The nanobody covers a largely helical surface of an Arachis aminotransferase-like plant mobile domain-containing protein, where hydrophobic side chains lie among acidic and polar ones and loops line the edges. The binding effects and structures described here are predicted by computation, and none has been measured.

The target, possibly a single domain of the protein: MLNEKFRNMSEEKKTIVRDLGFGGLMHIPPLRVHHQLLRELANNFKLGENRLKTGYDSFKIRQKIIGDALGINASGDLFPQKVNYKKLSEDDKEIFRRFQGKTLKSLTDEMMDIGVGNEHDRLMFKRIFILYIQMAFFLPTTINKISPVHLTPIFDMDTITERNWGGHVLSFIIKGITDYKKEKKKAIDGYLFALMIIYFHLSKNKDKKRVERPPKPWIANWSKEQLVERMRAEIEENMSDSSTFESETQEDSEDSPRKESSKKGKK

The starting nanobody: QLQLVESGGGLVQAGGSMRLSCAASGTLFLTLTLWHRQAPGKQRELVAKILSDSTKYDDSVKGRFTISRDNTKNTVYLQMNSLKVEDTAVYYCAAKRHRIGGGVVWGQGTQVTVSS

A model of the two together, with the target as the first chain:
């Protein structure tokens, strides 16, 4: 989806996106999320310590690592988490009213249709893109409408490239996992794809010398095919009904599959 | 490296219930965990398996047994209901990491005896 939208943008729009500091996101492949893997990542993320506990190692997840994975800025001031509408300037109130409650579809259509031929339209494209990328990727929720947390970055476009996008993404991941664990629901808010990329990168490269490690952003080192195969390798096949229960390793090492329909039981 | 310790076995009347525990020495992140059983004079057979939140069961125990996992305790459970005399066996916990090419770690086993 994002890769398809980037591919269809004019070169002028792509230049604007790169200048905003989001060129690294062009490497995100059009990939279906493996929900079981994302739930496993969330279930093994230790809140409070911000550690992803895996069979290989325990990784501290800080804003810098989010930045390294996605190619986004991870230093500087965080964005405000809430909007105080009454204290907004009249110009910012107009921006709030223009965008509050808009759907992802509406933003996407506007982002692709708007021209960038003058300064006013270029600024509007930047705002729409910032809202789009937050809704679609950085701060995903089950509701496909803009909320106040999406709006806070676009009130100060002069500093947008210097702000702590990595911290913004991380705080929403932590909130999403917290709500998931507390409410025991299936849907997890937050960009858990970032956690998956961090896990894949660190587990693959943990024993390598610095010179041998792939360059940042880490997402750029993974094709769609590589990600699909790695997700397959992490989750797969031992849960298949017939093949897993028919393994001959039962006699030497017990990785025995269940026979699908044989209820003979004791042999 | 990973170690498994079963507990919770014992004597139970037919129709009764029992819960087995398999405590792991480390995280069960992306770790296939299995329960096997071996009745006297019989071959060891797979009973149930769990990976993340996906489960599968042998047909002989479907509807009666439930496998589950507690990530904070690194423990896998086997809840056994409506027990039958033919469920009498030594129950073994086993684990396989997702990237290990067939290596399986076994626990010591716990005896379950179902009396009529």
């Amino acid at each position: 989806m994002l890769n398809e939208k980037f591919r269809n943008m004019s070169e002028e729009k792509k230049t604007i996106v790169r200048d905003l500091g989001f060129g690294g996101l062009m490497h995100i492949p059009p990939l279906r999320v493996h929900h079981q893997l994302l739930r496993e990542l969330a279930n093994n993320f230790k809140l409070g310590e911000n550690r992803l506990k895996t069979g290989y190692d325990s990784f501290k997840i800080r804003q810098k690592i989010i930045g390294d994975a996605l190619g986004i800025n991870a230093s500087g001031d965080l964005f405000p988490q809430k909007v105080n509408y009454k204290k907004l300037s009249e110009d910012d109130k107009e921006i709030f009213r223009r965008f509050q409650g808009k759907t992802l579809k509406s933003l996407t259509d506007e982002m692709m249709d708007i021209g960038v031929g003058n300064e006013h339209d270029r600024l509007m494209f930047k705002r729409i893109f910032i809202l789009y990328i937050q809704m679609a990727f950085f701060l995903p929720t089950t509701i496909n409408k803009i909320s106040p947390v999406h709006l806070t970055p676009i009130f100060d476009m002069d500093t947008i490239t210097e702000r702590n996008w990595g911290g913004h993404v991380l705080s929403f991941i932590i909130k999403g996992i917290t709500d998931y664990k507390k409410e025991k629901k299936k849907a997890i808010d937050g960009y858990l794809f970032a956690l998956m990329i961090i896990y894949f990168h660190l587990s693959k490269n943990k024993d390598k010398k610095r010179v041998e490690r792939p360059p940042k952003p880490w997402i750029a080192n993974w094709s769609k095919e590589q990600l699909v195969e790695r997700m397959r390798a992490e989750i797969e096949e031992n849960m298949s009904d017939s093949s897993t229960f028919e393994s001959e390793t039962q006699e030497d090492s017990e990785d025995s599959p269940r026979k699908e329909s044989s209820k003979k039981g004791k042999k | 490296q990973l170690q498994l310790v079963e507990s919770g076995g014992g004597l139970v009347q037919a129709g009764g219930s029992m819960r087995l525990s398999c405590a792991a020495s480390g995280t069960l992140f992306l770790t296939l965990t299995l329960w096997h059983r071996q009745a006297p004079g019989k071959q060891r057979e797979l009973v149930a398996k769990i990976l993340s939140d996906s489960t599968k069961y042998d047909d002989s125990v479907k509807g009666r047994f439930t496998i589950s996992r507690d990530n904070t305790k690194n423990t896998v459970y086997l809840q056994m209901n409506s027990l039958k005399v033919e469920d009498t066996a030594v129950y073994y916990c086993a684990a396989k990491r997702h990237r290990i090419g067939g290596g399986v770690v076994w626990g010591q086993g716990t005896q379950v005896t179902v009396s009529s």

Residues are numbered sequentially along each chain, without an antibody scheme. In the starting complex, CDR1 sets F29 against target E40, L41, N44, T54 and Y199, and L30 against target L37, E40, Y199 and E234. CDR2 reaches across target Q36, R39, E40, I235 and M239, while CDR3 leans on target Y56. From the framework, R69 forms a salt bridge with target E40 and L46 meets target F245. Each mutant is compared with the parent sequence, meaning the best design up to that point.

## I100E

I100E, in CDR3, ranks higher than the start and becomes the parent sequence. Neither the isoleucine nor the glutamate holds a steady contact with the target, although the nanobody shifts and its K49 comes to rest against target S242. A charged side chain may suit this position better than a hydrophobic one, but the contacts offer no direct explanation.

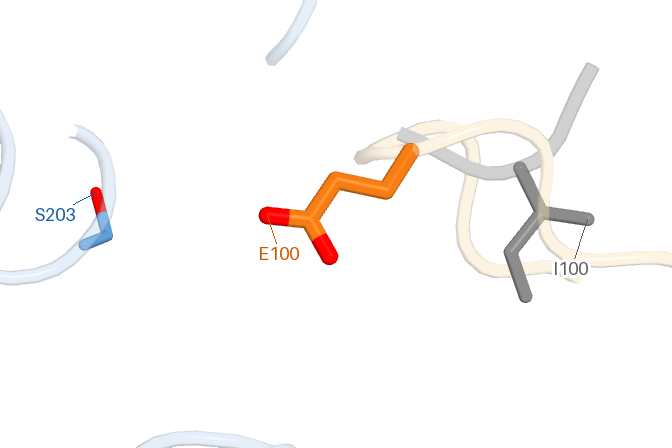
I100E near target S203, with the old binder laid onto the new pose; close-ups show the old side chain in gray, the new one in orange and target residues in blue. Dashes in these pictures mark polar contacts in a single prediction; only those that persist from model to model count as bonds in the text.

## F29H+L30Y

The CDR1 pair F29H+L30Y is predicted to weaken binding severely. In the parent sequence, these two residues fit against a patch that includes target L37, L41 and Y199, whereas the mutant cannot be placed reliably on the target. Histidine is more polar than phenylalanine and tyrosine is bulkier than leucine, so either could spoil the fit.

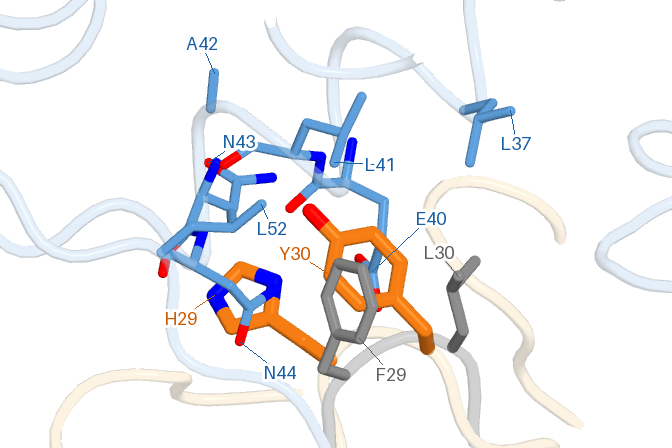
F29H+L30Y laid onto the parent pose, with target L37, E40, L41, A42, N43, N44 and L52.

## D53G

With D53G in CDR2, the nanobody is less likely to bind, by the model. The aspartate forms a salt bridge with target R39, and glycine makes no lasting contact in its place. Binder K49 also loses target S242, and binder L51 loses target N238, which suggests that the missing charge or a more flexible backbone loosens the surrounding loop.

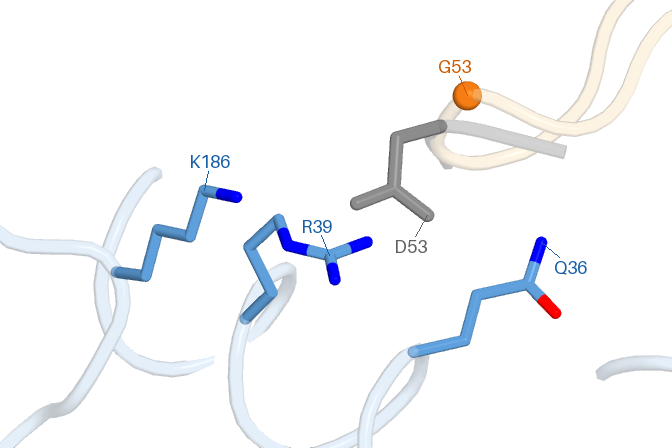
D53G with target Q36, R39 and K186.

## L30N

L30N, in CDR1, ranks far lower. The leucine lies against target L37, E40, Y199 and E234, and its backbone hydrogen-bonds to E40; with asparagine, no dependable binding mode emerges. The two side chains are similar in size, so the likely problem is a polar amide where the surface favors hydrocarbon.

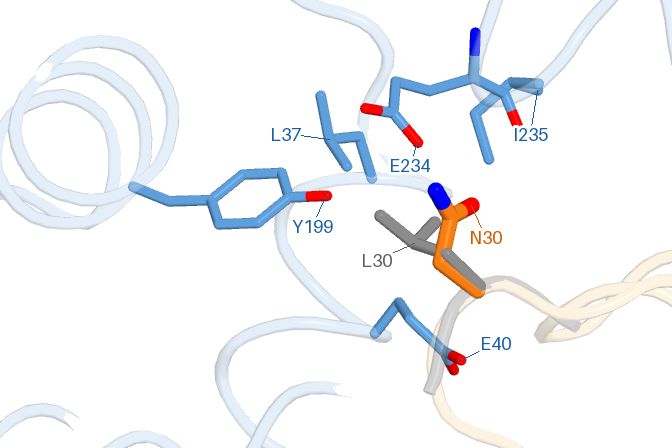
L30N laid onto the parent pose, with target L37, E40, Y199, E234 and I235.

## R99L

R99L, in CDR3, is predicted to stabilize the complex and is carried forward alongside I100E. The arginine rests on target Y56, whereas the leucine lies against A233 and E234 on a target helix. Leucine probably fits the nonpolar parts of that surface better. It also removes a positive charge that sits close to target R230 in the starting complex.

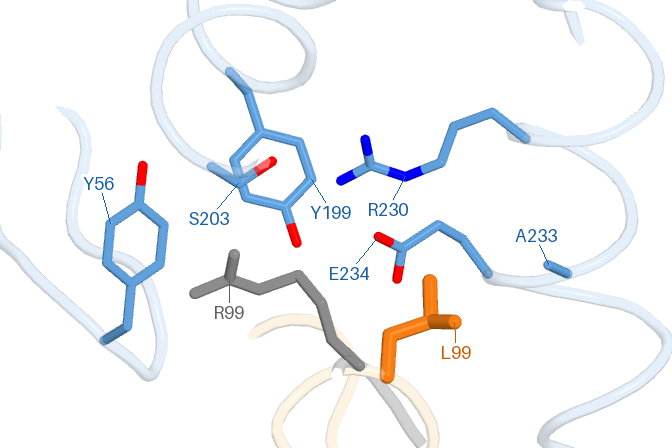
R99L with target Y56, Y199, S203, R230, A233 and E234.

## T27S+S54K

T27S+S54K leaves predicted binding essentially unchanged, and the parent sequence stays. In CDR1, T27 hydrogen-bonds to target N44 and contacts target T54, while serine only grazes that area. In CDR2, lysine trades the serine's hydrogen bond to target Q36 for packing against the same residue, and brings its charge near target R39. Both mutations may be mild, or their effects may cancel.

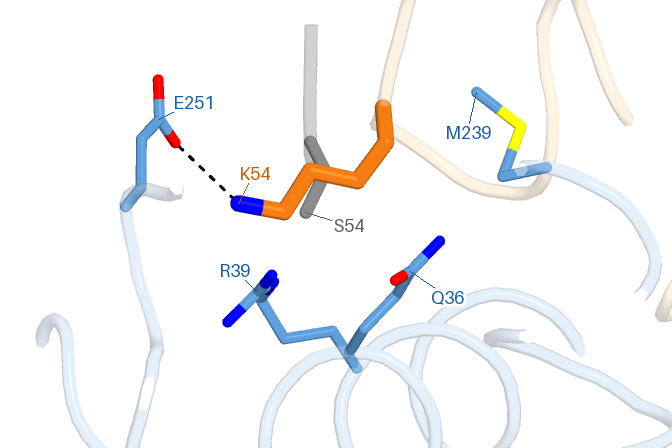
S54K with target Q36, R39, M239 and E251.

## T31Y

The CDR1 mutant T31Y ranks lower. The threonine has no stable target contact, and the tyrosine merely brushes target E40. The nanobody shifts, gaining a contact from its T27 to target G55 and a hydrogen bond from its R97 to target Y199. However, binder L51 and S52 lose their hydrogen bonds to target Q36 and E40, and R97 leaves target G55. The large ring seems to displace the interface while adding little itself.

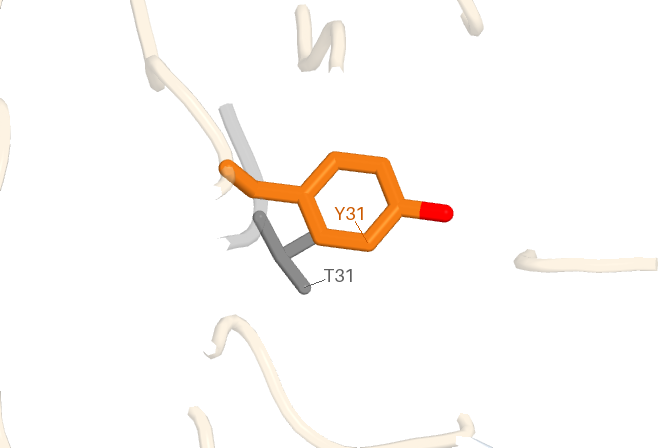
T31Y, with no target residue close enough to be drawn.

## T27M

T27M is predicted to destabilize the complex greatly. Methionine lacks the hydroxyl available to this CDR1 threonine for its hydrogen bond to target N44, and the mutant finds no convincing pose. Since serine is tolerated here, at least alongside S54K, and makes only faint contacts, the length of methionine may matter more than the lost bond.

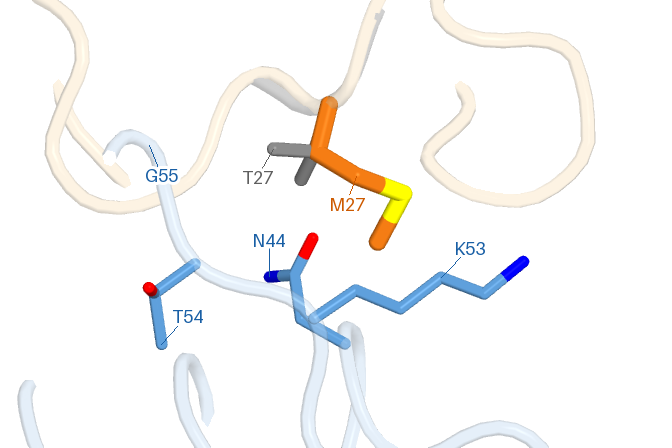
T27M laid onto the parent pose, with target N44, K53, T54 and G55.

## S54L+G103E

S54L+G103E is predicted to strengthen binding, and both mutations enter the parent sequence. In CDR2, leucine gives up the serine's hydrogen bond to target Q36 and nestles against Q36 and M239. Position 103, in CDR3, has no steady target contact before or after. As the pose adjusts, binder S52 gains a hydrogen bond to the backbone of target Q36, while those from binder L51 to Q36 and from S52 to target E40 disappear. Hydrophobic contact with the methionine is a plausible benefit, but neither mutation is tested alone.

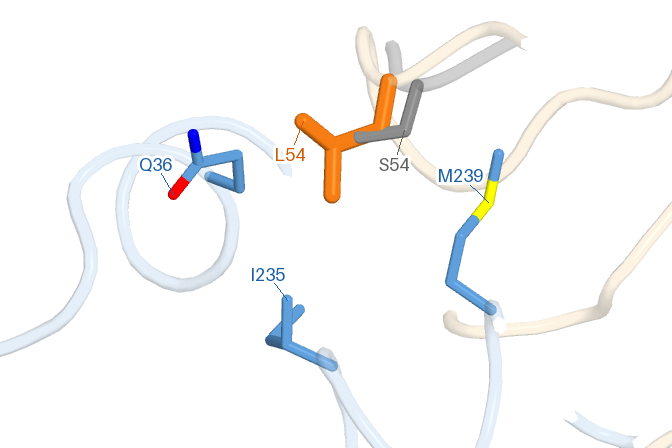
S54L with target Q36, I235 and M239.

## R97T+E100I

By the model, the CDR3 mutant R97T+E100I is far less likely to bind. In the parent sequence, R97 lies against target G55 and E100 just reaches it; the mutant has no trustworthy placement. Two charged residues give way to β-branched ones, including the isoleucine that ranks below glutamate in the first comparison. Either mutation could contribute.

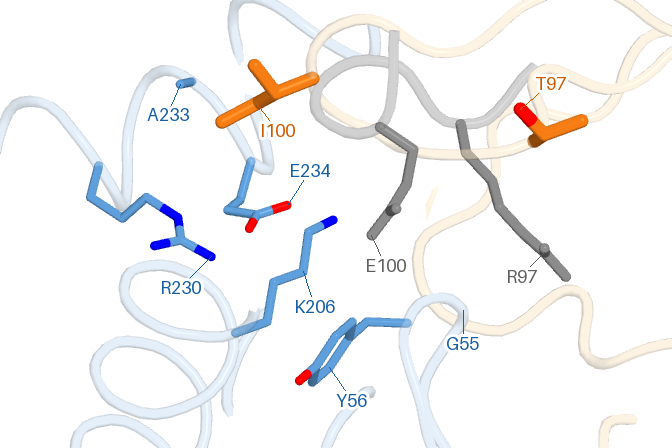
R97T+E100I laid onto the parent pose, with target G55, Y56, K206, R230, A233 and E234.

## E100G

E100G ranks far below the parent sequence. The glutamate's glancing contact with target G55 is lost, and the nanobody moves so that its H36 and W106 meet target F245. So faint a contact hardly explains so large a drop. The glutamate may instead help shape CDR3, or contribute through longer-range electrostatics.

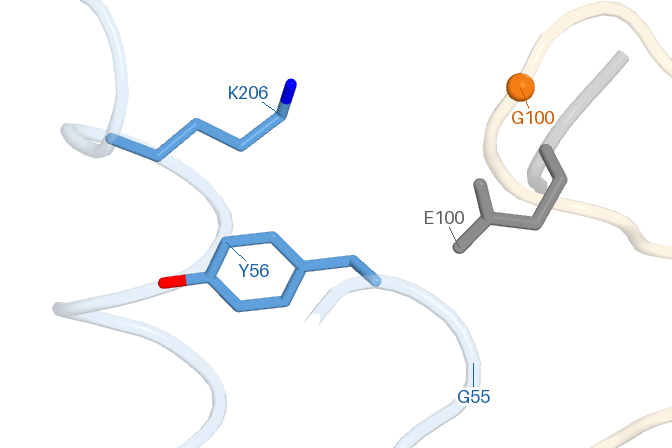
E100G with target G55, Y56 and K206.

## R97S

A large weakening of binding is predicted for R97S. The arginine rests on target G55, whereas serine makes no consistent contact and the pose shifts. Position 97 therefore matters even with binder E100 intact, perhaps because a long, charged side chain helps hold CDR3 against this target loop.

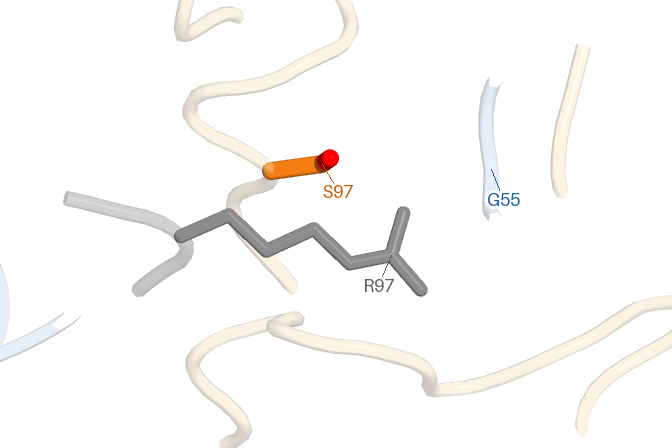
R97S with target G55.

## V104A

V104A, in CDR3, ranks higher and is kept. Valine has no steady contact here, but alanine settles against target T244. In the shifted pose, binder K96 also reaches T244, and binder H98 meets target D241. The smaller side chain appears to let CDR3 draw closer to this stretch of the target.

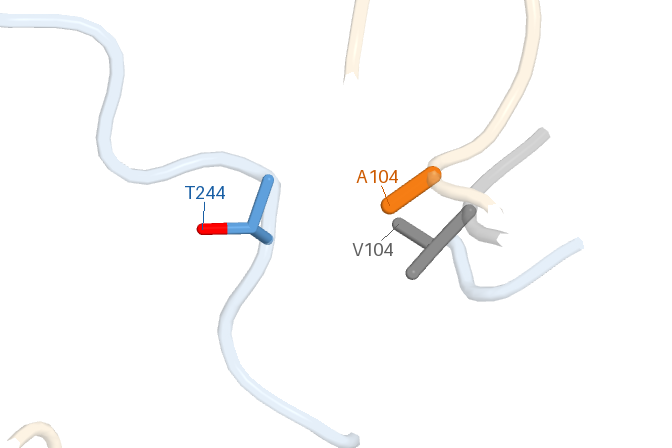
V104A with target T244.

## E100L

E100L is predicted to destabilize the complex sharply. The glutamate only skims target G55 and Y56, and leucine holds no contact. The nanobody shifts, bringing its K56 to target M239 and its H98 to target A233. Meanwhile, CDR1 loses the backbone hydrogen bond from L30 to target N238, along with the contacts of L32 with target M239 and L34 with target T244. Glutamate thus outranks isoleucine, glycine and leucine here, probably through an indirect effect on how the loops sit.

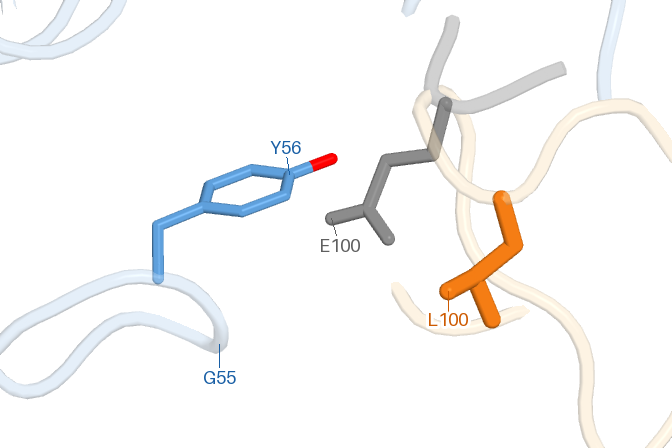
E100L with target G55 and Y56.

## What the predictions favor

The best design carries S54L+R99L+I100E+G103E+V104A. It ranks far higher than the start, and its interface is predicted with confidence.

Its sequence: QLQLVESGGGLVQAGGSMRLSCAASGTLFLTLTLWHRQAPGKQRELVAKILSDLTKYDDSVKGRFTISRDNTKNTVYLQMNSLKVEDTAVYYCAAKRHLEGGEAVWGQGTQVTVSS

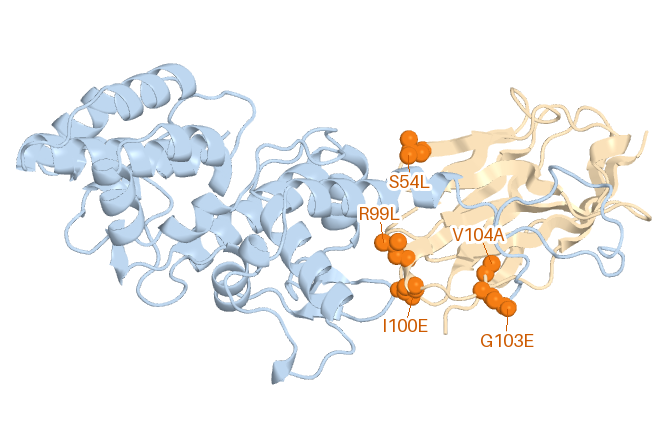
The final complex, with the target in pale blue, the binder in pale orange and side chains that differ from the start as orange spheres.

The predictions favor a hydrophobic anchor in CDR1, with F29 and L30 covering target L37, L41 and Y199, and a small hydroxyl-bearing residue at binder position 27. Binder leucines 32, 51, 54 and 99 extend the packing along the target helix from R230 to M239. Polar contacts surround this core, including salt bridges from binder R69, K96 and R44 to target E40, D241 and E246, though no mutant tests those pairs. Aspartate is preferred to glycine at binder position 53, where it ends up hydrogen-bonded to target H35.

In CDR3, the favored combination is arginine at 97, leucine at 99, glutamate at 100 and a small side chain at 104. The changes to avoid in the binder are a polar residue at 30, extra bulk at 27 or 31, and replacement of R97 or E100, both of which matter far more to predicted binding than their sparse contacts suggest.